# Redesigning a nanobody against NifU

The target is the nitrogen fixation protein NifU from Carnobacteriaceae.

Target sequence: MGLSKLDQLYRQVILDHSQHPHHYGKLDESTRTIELNNPTCGDVIQLHFLIEDDRITDIRFSGHGCTISKASASMMTDLMVGKTLEEALQLEKQFSLLVQGEEVQDVEELGDAVLLSGVAKFPARIKCATLSWKALEKALAE

Starting nanobody, numbered sequentially along the chain: DVQLQESGGGLVQAGGSLRLSCAASGSIDTLYVIGWWRQAPGKEREFVARIILKSTIQLADSVKGRFTISIDSAENTLALQMNRLKPEDTAVYYCFALRSTSYWGQGTQVTVSS

All structures and outcomes here are computed predictions rather than measurements, and real binding may differ.

## Asp29Gln

Would swapping the starting nanobody for the Asp29Gln design improve our hit? No, the prediction is a lateral change.

In the binder's CDR1 loop, Asp29 only grazes target Leu6, and glutamine just brushes Leu6 and Tyr10. Nearby contacts reshuffle, with binder Leu53 moving from target Leu6 to Tyr10 and Leu115, but to no net benefit. The starting nanobody remains the parent, the design on which the next replacement is made.

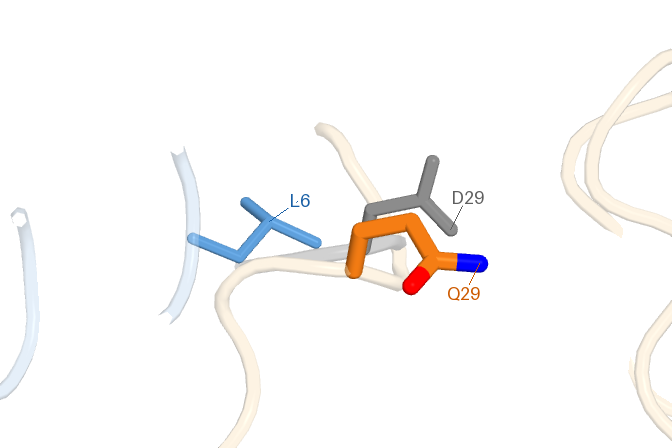
Asp29Gln beside target Leu6, with the old side chain in gray, the new one in orange and the target in blue. Throughout, dashed lines are the polar contacts of just the one model drawn; only those that persist from model to model count as bonds in the text.

## Tyr32Asn

If Tyr32Asn were the only difference from the parent, would binding remain the same? No, it is predicted to fall sharply.

Tyr32 in CDR1 rests against target Leu9, Gly111, Asp112, Val114 and Leu115, and hydrogen bonds to Asp112. With asparagine, the nanobody has no reliable placement. A small polar amide probably cannot cover this largely greasy patch, and tyrosine stays.

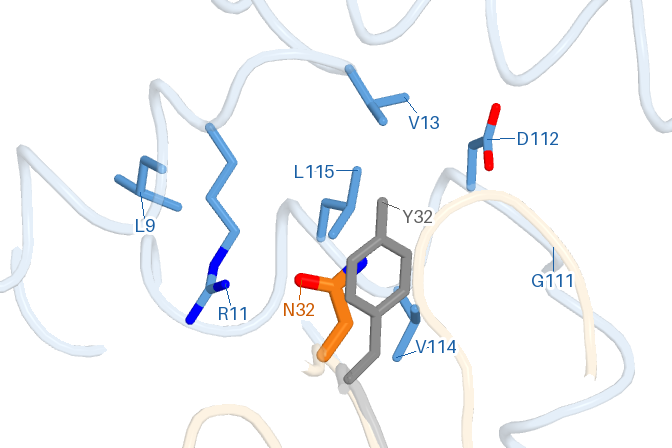
Tyr32Asn among target Leu9, Asp112, Val114 and Leu115.

## Tyr32Trp

Is Tyr32Trp harmful or helpful? Very helpful, according to the prediction.

Tryptophan keeps the hydrogen bond to target Asp112 and the contacts with Leu9, Val114 and Leu115, while trading packing against Gly111 and Asp112 for Tyr10 and Val13. Its larger ring system seems to fill the hydrophobic patch better while still offering a hydrogen bond donor. Binder Asp29 and Thr30 also settle against target Leu6 and Leu9, respectively, and the backbone of binder Leu53 bonds to target Tyr10. This design becomes the parent.

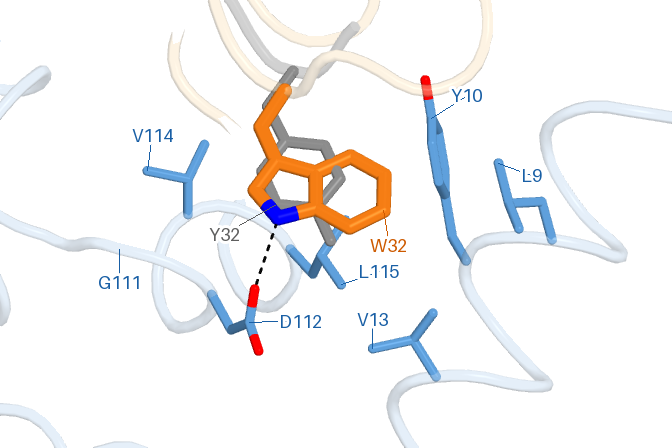
Tyr32Trp with target Tyr10, Val13, Asp112, Val114 and Leu115.

## Thr30Asn

True or false: the Thr30Asn design would outperform the parent. False, the two are predicted to tie.

Thr30 in CDR1 leans on target Leu9, which asparagine hardly reaches. That contact appears to matter little, and the parent is unchanged.

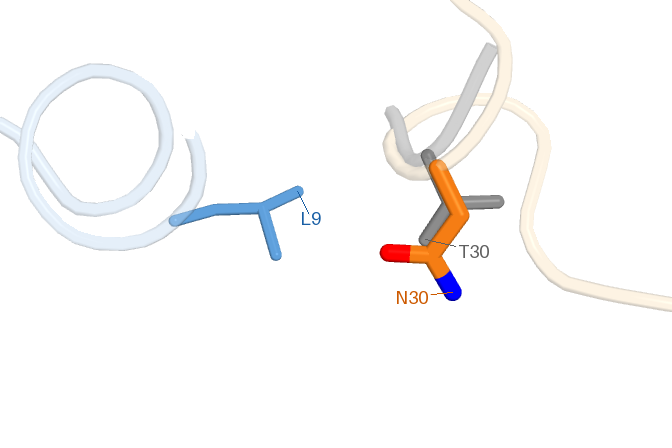
Thr30Asn next to target Leu9.

## Trp32Phe

Is Trp32Phe something I'd regret ordering? Probably, as predicted binding gets much worse.

No dependable complex emerges. Phenylalanine is aromatic, but it offers less surface to the target's hydrophobic patch and has no side-chain donor for target Asp112. Either loss could matter, and a ring alone seems insufficient. Trp32 stays.

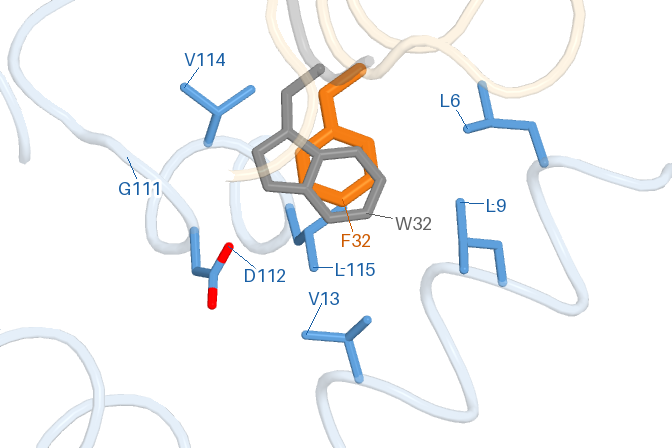
Trp32Phe among target Leu9, Val13, Asp112 and Leu115.

## Arg50Tyr/Leu53Phe/Leu98Val/Ser100Gly

How do Arg50Tyr/Leu53Phe/Leu98Val/Ser100Gly together affect the thermodynamic favorability of binding? It is predicted to go down steeply.

In the parent's CDR2, Arg50 forms a salt bridge with target Glu108, and Leu53 lies against target Tyr10 and Val114. In CDR3, Leu98 touches target Glu108 and Gly111, and Ser100 hydrogen bonds to target Asp112. Changing all four leaves the binding arrangement uncertain, and this design cannot say which replacement is responsible. None is kept.

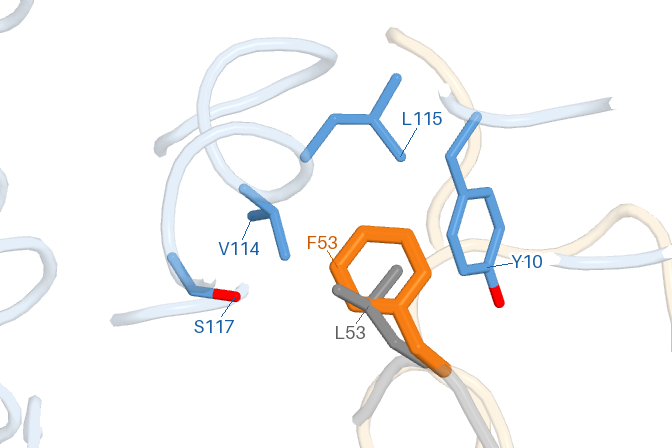
Leu53Phe laid onto the parent's pose, near target Tyr10, Val114, Leu115 and Ser117.

## Leu98Gln

Would trading the parent for the Leu98Gln design improve our hit? Yes, an improvement is predicted.

Glutamine preserves leucine's contacts with target Glu108 and Gly111 and adds a hydrogen bond to the Gly111 backbone. A slender, flexible side chain with a polar tip plausibly suits this stretch of accessible backbone. Elsewhere, binder Val33 shifts from target Val107 to Glu108, while binder Thr30 and Leu53 ease away from target Leu9 and Val114, respectively. This design is the new parent.

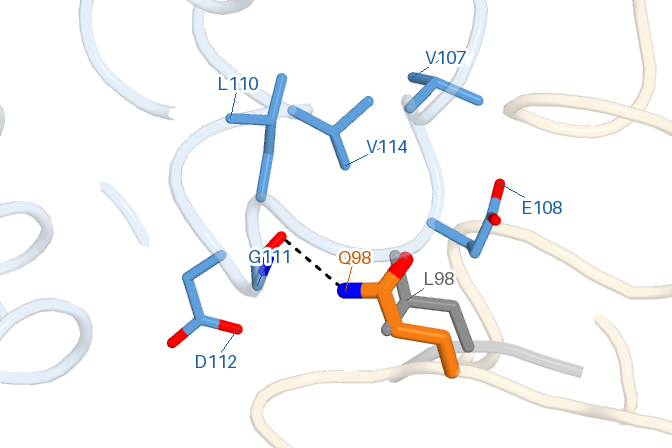
Leu98Gln with target Val107, Glu108, Gly111 and Asp112.

## Ser102Asp

With Ser102Asp as the only difference from the parent, would binding stay the same? No, a large decrease is expected.

Ser102 in CDR3 only skims target Glu108, yet with aspartate the nanobody cannot be placed with confidence. The likely cause is repulsion between the new negative charge and that glutamate. Serine is retained.

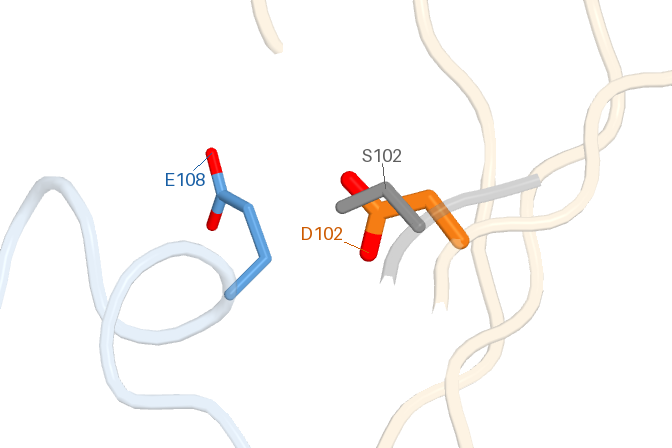
Ser102Asp beside target Glu108.

## Thr30Asn/Lys54Gly/Gln58Asn/Gln98Arg

Is Thr30Asn/Lys54Gly/Gln58Asn/Gln98Arg harmful or helpful? Helpful, going by the prediction.

Binder Arg98 still lies along target Glu108 and Gly111, but its hydrogen bond goes to the backbone of Glu108 instead of Gly111. Its positive charge may suit this acidic area. In CDR2, Gly54 gives up lysine's packing against target Leu6, and Asn58 loses glutamine's contact with target Glu103. Binder position 30 only grazes target Leu9 either way.

Arginine is a tempting explanation, but the gain belongs to the group, since no replacement is isolated here. All four pass into the new parent.

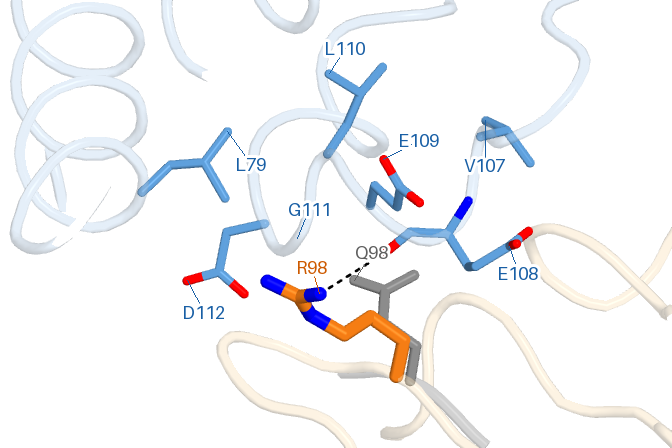
Gln98Arg with target Glu108, Glu109, Gly111 and Asp112.

## Ser100His

True or false: Ser100His would beat the parent at binding NifU. False, it is predicted to underperform.

The binder backbone at position 100 still hydrogen bonds to target Asp112, and histidine adds a contact with target Asp78. These contacts do not explain the decline. Ser100 stays.

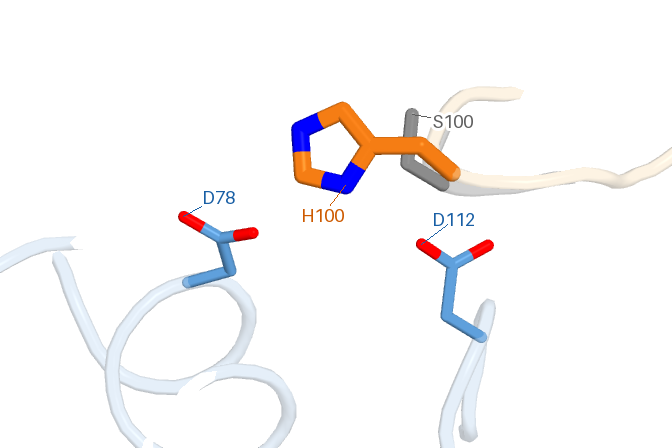
Ser100His with target Asp78 and Asp112.

## Trp32Ile

Would I regret ordering Trp32Ile? Probably, because modelled binding is far worse.

The parent's Trp32 spans target Tyr10, Val13, Val114 and Leu115 and bonds to Asp112. Isoleucine yields no trustworthy pose. Although hydrophobic, it is short, branched and without a side-chain donor, so it presumably cannot stand in for the broad indole ring. The parent stands.

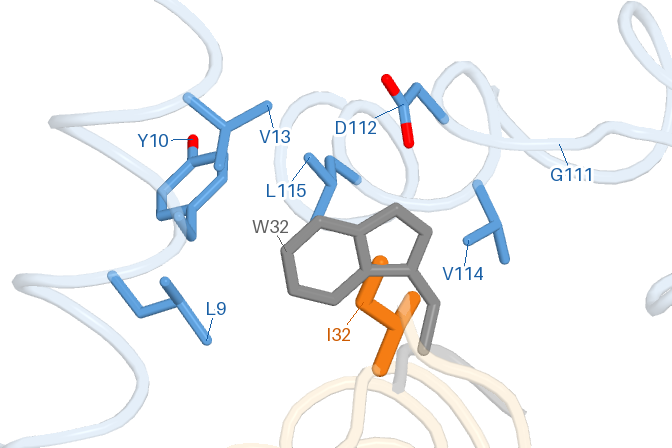
Trp32Ile among target Tyr10, Val13, Asp112, Val114 and Leu115.

## Arg98His

What does Arg98His do to the thermodynamic favorability of binding? In the prediction, it goes down a long way.

Histidine keeps arginine's contacts, adds a hydrogen bond to the backbone of target Gly111 and touches Glu109. However, binder Val33 and Trp37 lose contact with target Glu108, and binder Ser100 loses its backbone bond to target Asp112. The stiffer, mostly uncharged ring may fit locally at the expense of its neighbors. Arg98 is kept.

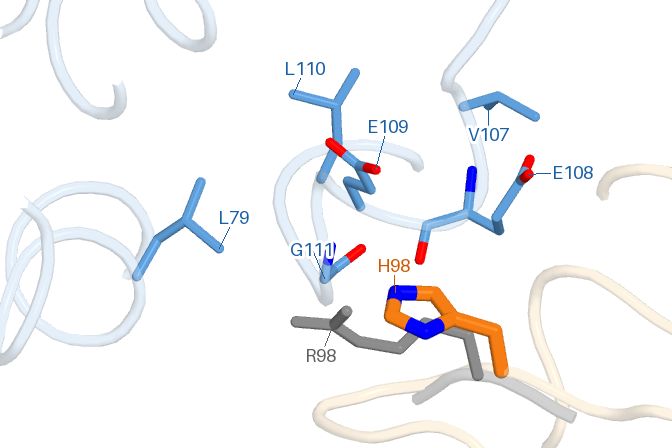
Arg98His with target Glu108, Glu109 and Gly111.

## Leu53Asp

Would switching to the Leu53Asp design improve our hit? No, the prediction is a major setback.

Binder Leu53 nestles against target Tyr10, Val114 and Leu115, and its backbone bonds to Tyr10. With aspartate, no convincing complex appears. Burying a carboxylate against those side chains would probably cost it its water with little in return. Leucine remains.

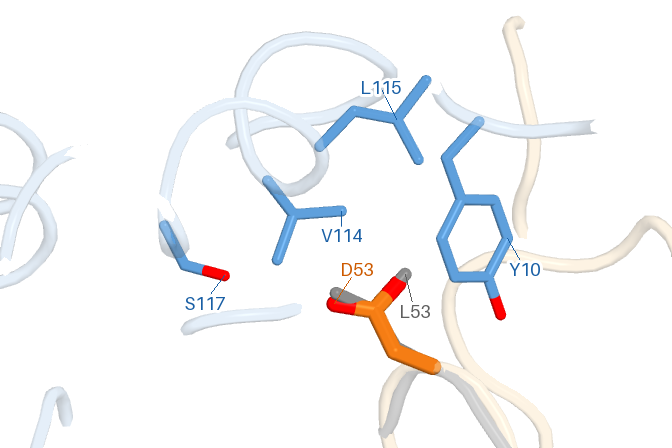
Leu53Asp laid onto the parent's pose, near target Tyr10, Val114 and Leu115.

## Asn30Thr/Trp32Tyr/Gly54Ile/Arg98Leu

If Asn30Thr/Trp32Tyr/Gly54Ile/Arg98Leu were all that differed from the parent, would binding hold steady? No, it is expected to drop substantially.

Binder Tyr32 keeps the bond to target Asp112 but misses Tyr10 and Val13. Binder Leu98 cannot make arginine's bond to the target Glu108 backbone, and binder Arg50 loses its salt bridge to that glutamate. The new Ile54 picks up target Leu6, while Thr30 stays peripheral. The result fits the earlier single replacements at 32 and 98, though the blame cannot be divided. The parent is retained.

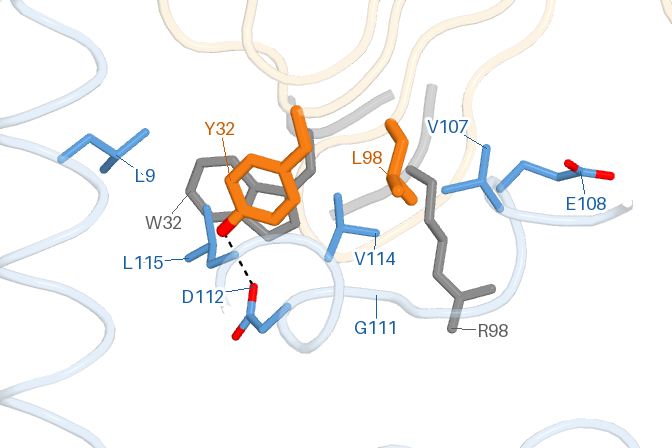
Trp32Tyr and Arg98Leu with target Glu108, Gly111, Asp112, Val114 and Leu115.

## Ser100Gly

Does Ser100Gly harm or help? It is predicted to do considerable harm.

Binder Ser100 bonds to target Asp112 through its backbone, which glycine could do in principle, yet the design has no well-defined pose. Glycine's extra flexibility may loosen CDR3, though the contacts alone do not settle it. Serine stays.

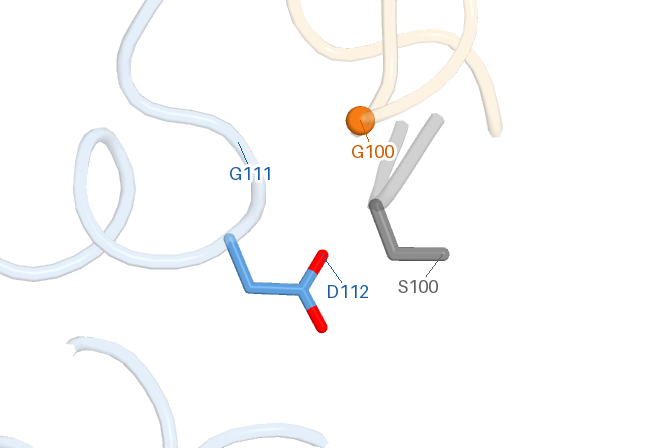
Ser100Gly beside target Gly111 and Asp112.

## Trp32Tyr/Leu53Glu/Arg99Lys/Ser100Asn

True or false: Trp32Tyr/Leu53Glu/Arg99Lys/Ser100Asn would outperform the parent. False, its predicted binding falls far short.

The design shrinks the binder's ring at 32 and puts a charge where Leu53 meets target Tyr10, Val114 and Leu115. It also alters binder Arg99, which only brushes the target, and Ser100, a partner of target Asp112. No reliable pose results. Earlier designs make the first two replacements plausible culprits, but neither is isolated here. None is carried forward.

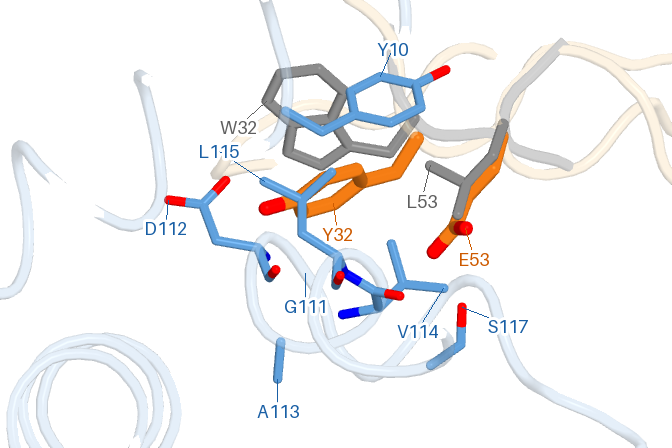
Trp32Tyr and Leu53Glu laid onto the parent's pose, with target Tyr10, Asp112, Val114 and Leu115.

## Arg50Tyr

Is Arg50Tyr an order I'd regret? Probably, since computed binding gets much worse.

Binder Arg50 hydrogen bonds to the backbones of target Val104 and Gln105, rests on Val107 and pairs with Glu108. Tyrosine keeps the Val104 bond and the Val107 contact but loses the rest. The pose shifts, and binder Trp32 loses its hydrogen bond to target Asp112. Arginine's charged, multi-donor tip seems to help align the whole interface, and it stays.

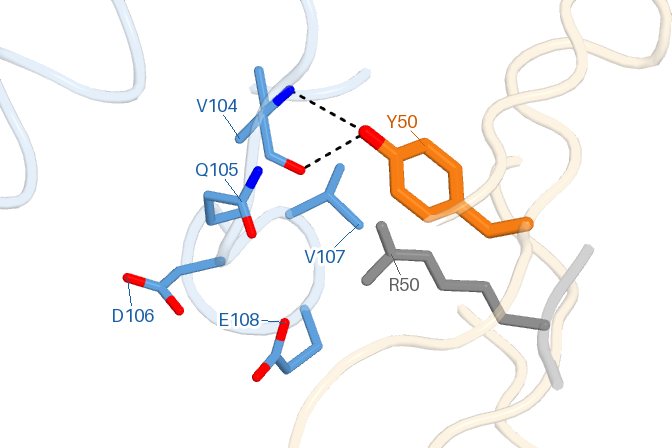
Arg50Tyr with target Val104, Gln105, Val107 and Glu108.

## Ser100Pro

How does the thermodynamic favorability of binding respond to Ser100Pro? It is predicted to fall sharply.

The nanobody again lacks a credible placement. Proline removes the backbone NH that probably supplies the bond to target Asp112, and its ring may also distort CDR3. The replacement is dropped.

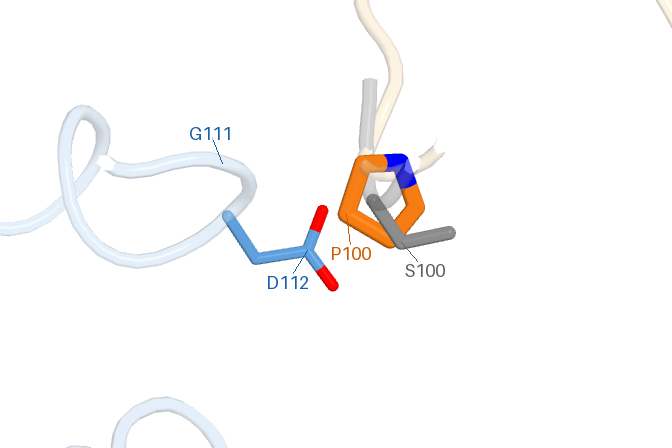
Ser100Pro laid onto the parent's pose, beside target Gly111 and Asp112.

## Thr30Asn/Tyr32Trp/Lys54Gly/Gln58Asn/Leu98Arg

The best design overall carries these five replacements relative to the start. It is predicted to bind far better than the starting nanobody, and its interface is modelled with confidence.

Final sequence: DVQLQESGGGLVQAGGSLRLSCAASGSIDNLWVIGWWRQAPGKEREFVARIILGSTINLADSVKGRFTISIDSAENTLALQMNRLKPEDTAVYYCFARRSTSYWGQGTQVTVSS

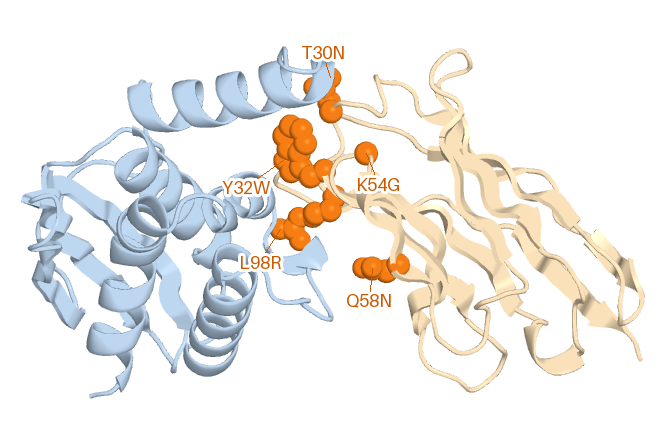
The whole final complex, with the target in pale blue, the binder in pale orange and side chains that differ from the start as orange spheres.

## What NifU wants from a binder

The predictions favor a binder that serves two neighboring surfaces. One is the hydrophobic patch of target Tyr10, Val13, Val114 and Leu115. Binder position 32 does best with tryptophan, which covers the patch and hydrogen bonds to target Asp112. Tyrosine, phenylalanine, isoleucine and asparagine all fare much worse. Binder Leu53 adds nonpolar cover and a backbone bond to target Tyr10.

The other is the acidic stretch around target Glu108. Here the predictions favor arginine at binder position 50, for its salt bridge and backbone bonds, and a long, flexible donor at 98, either glutamine or, in the best combination, arginine. Serine at 100 beats histidine, glycine and proline, perhaps by preserving the shape of CDR3. Binder Val33, Trp37, Ile52 and Phe96 add packing around target Val107 and Glu108, although their alternatives are untested.

Binder positions 29 and 30 tolerate the polar replacements tried. The predictions argue against an acidic side chain at 53 or 102, and against tyrosine at 50 or histidine at 98, rings that keep some local contacts while others across the interface come apart.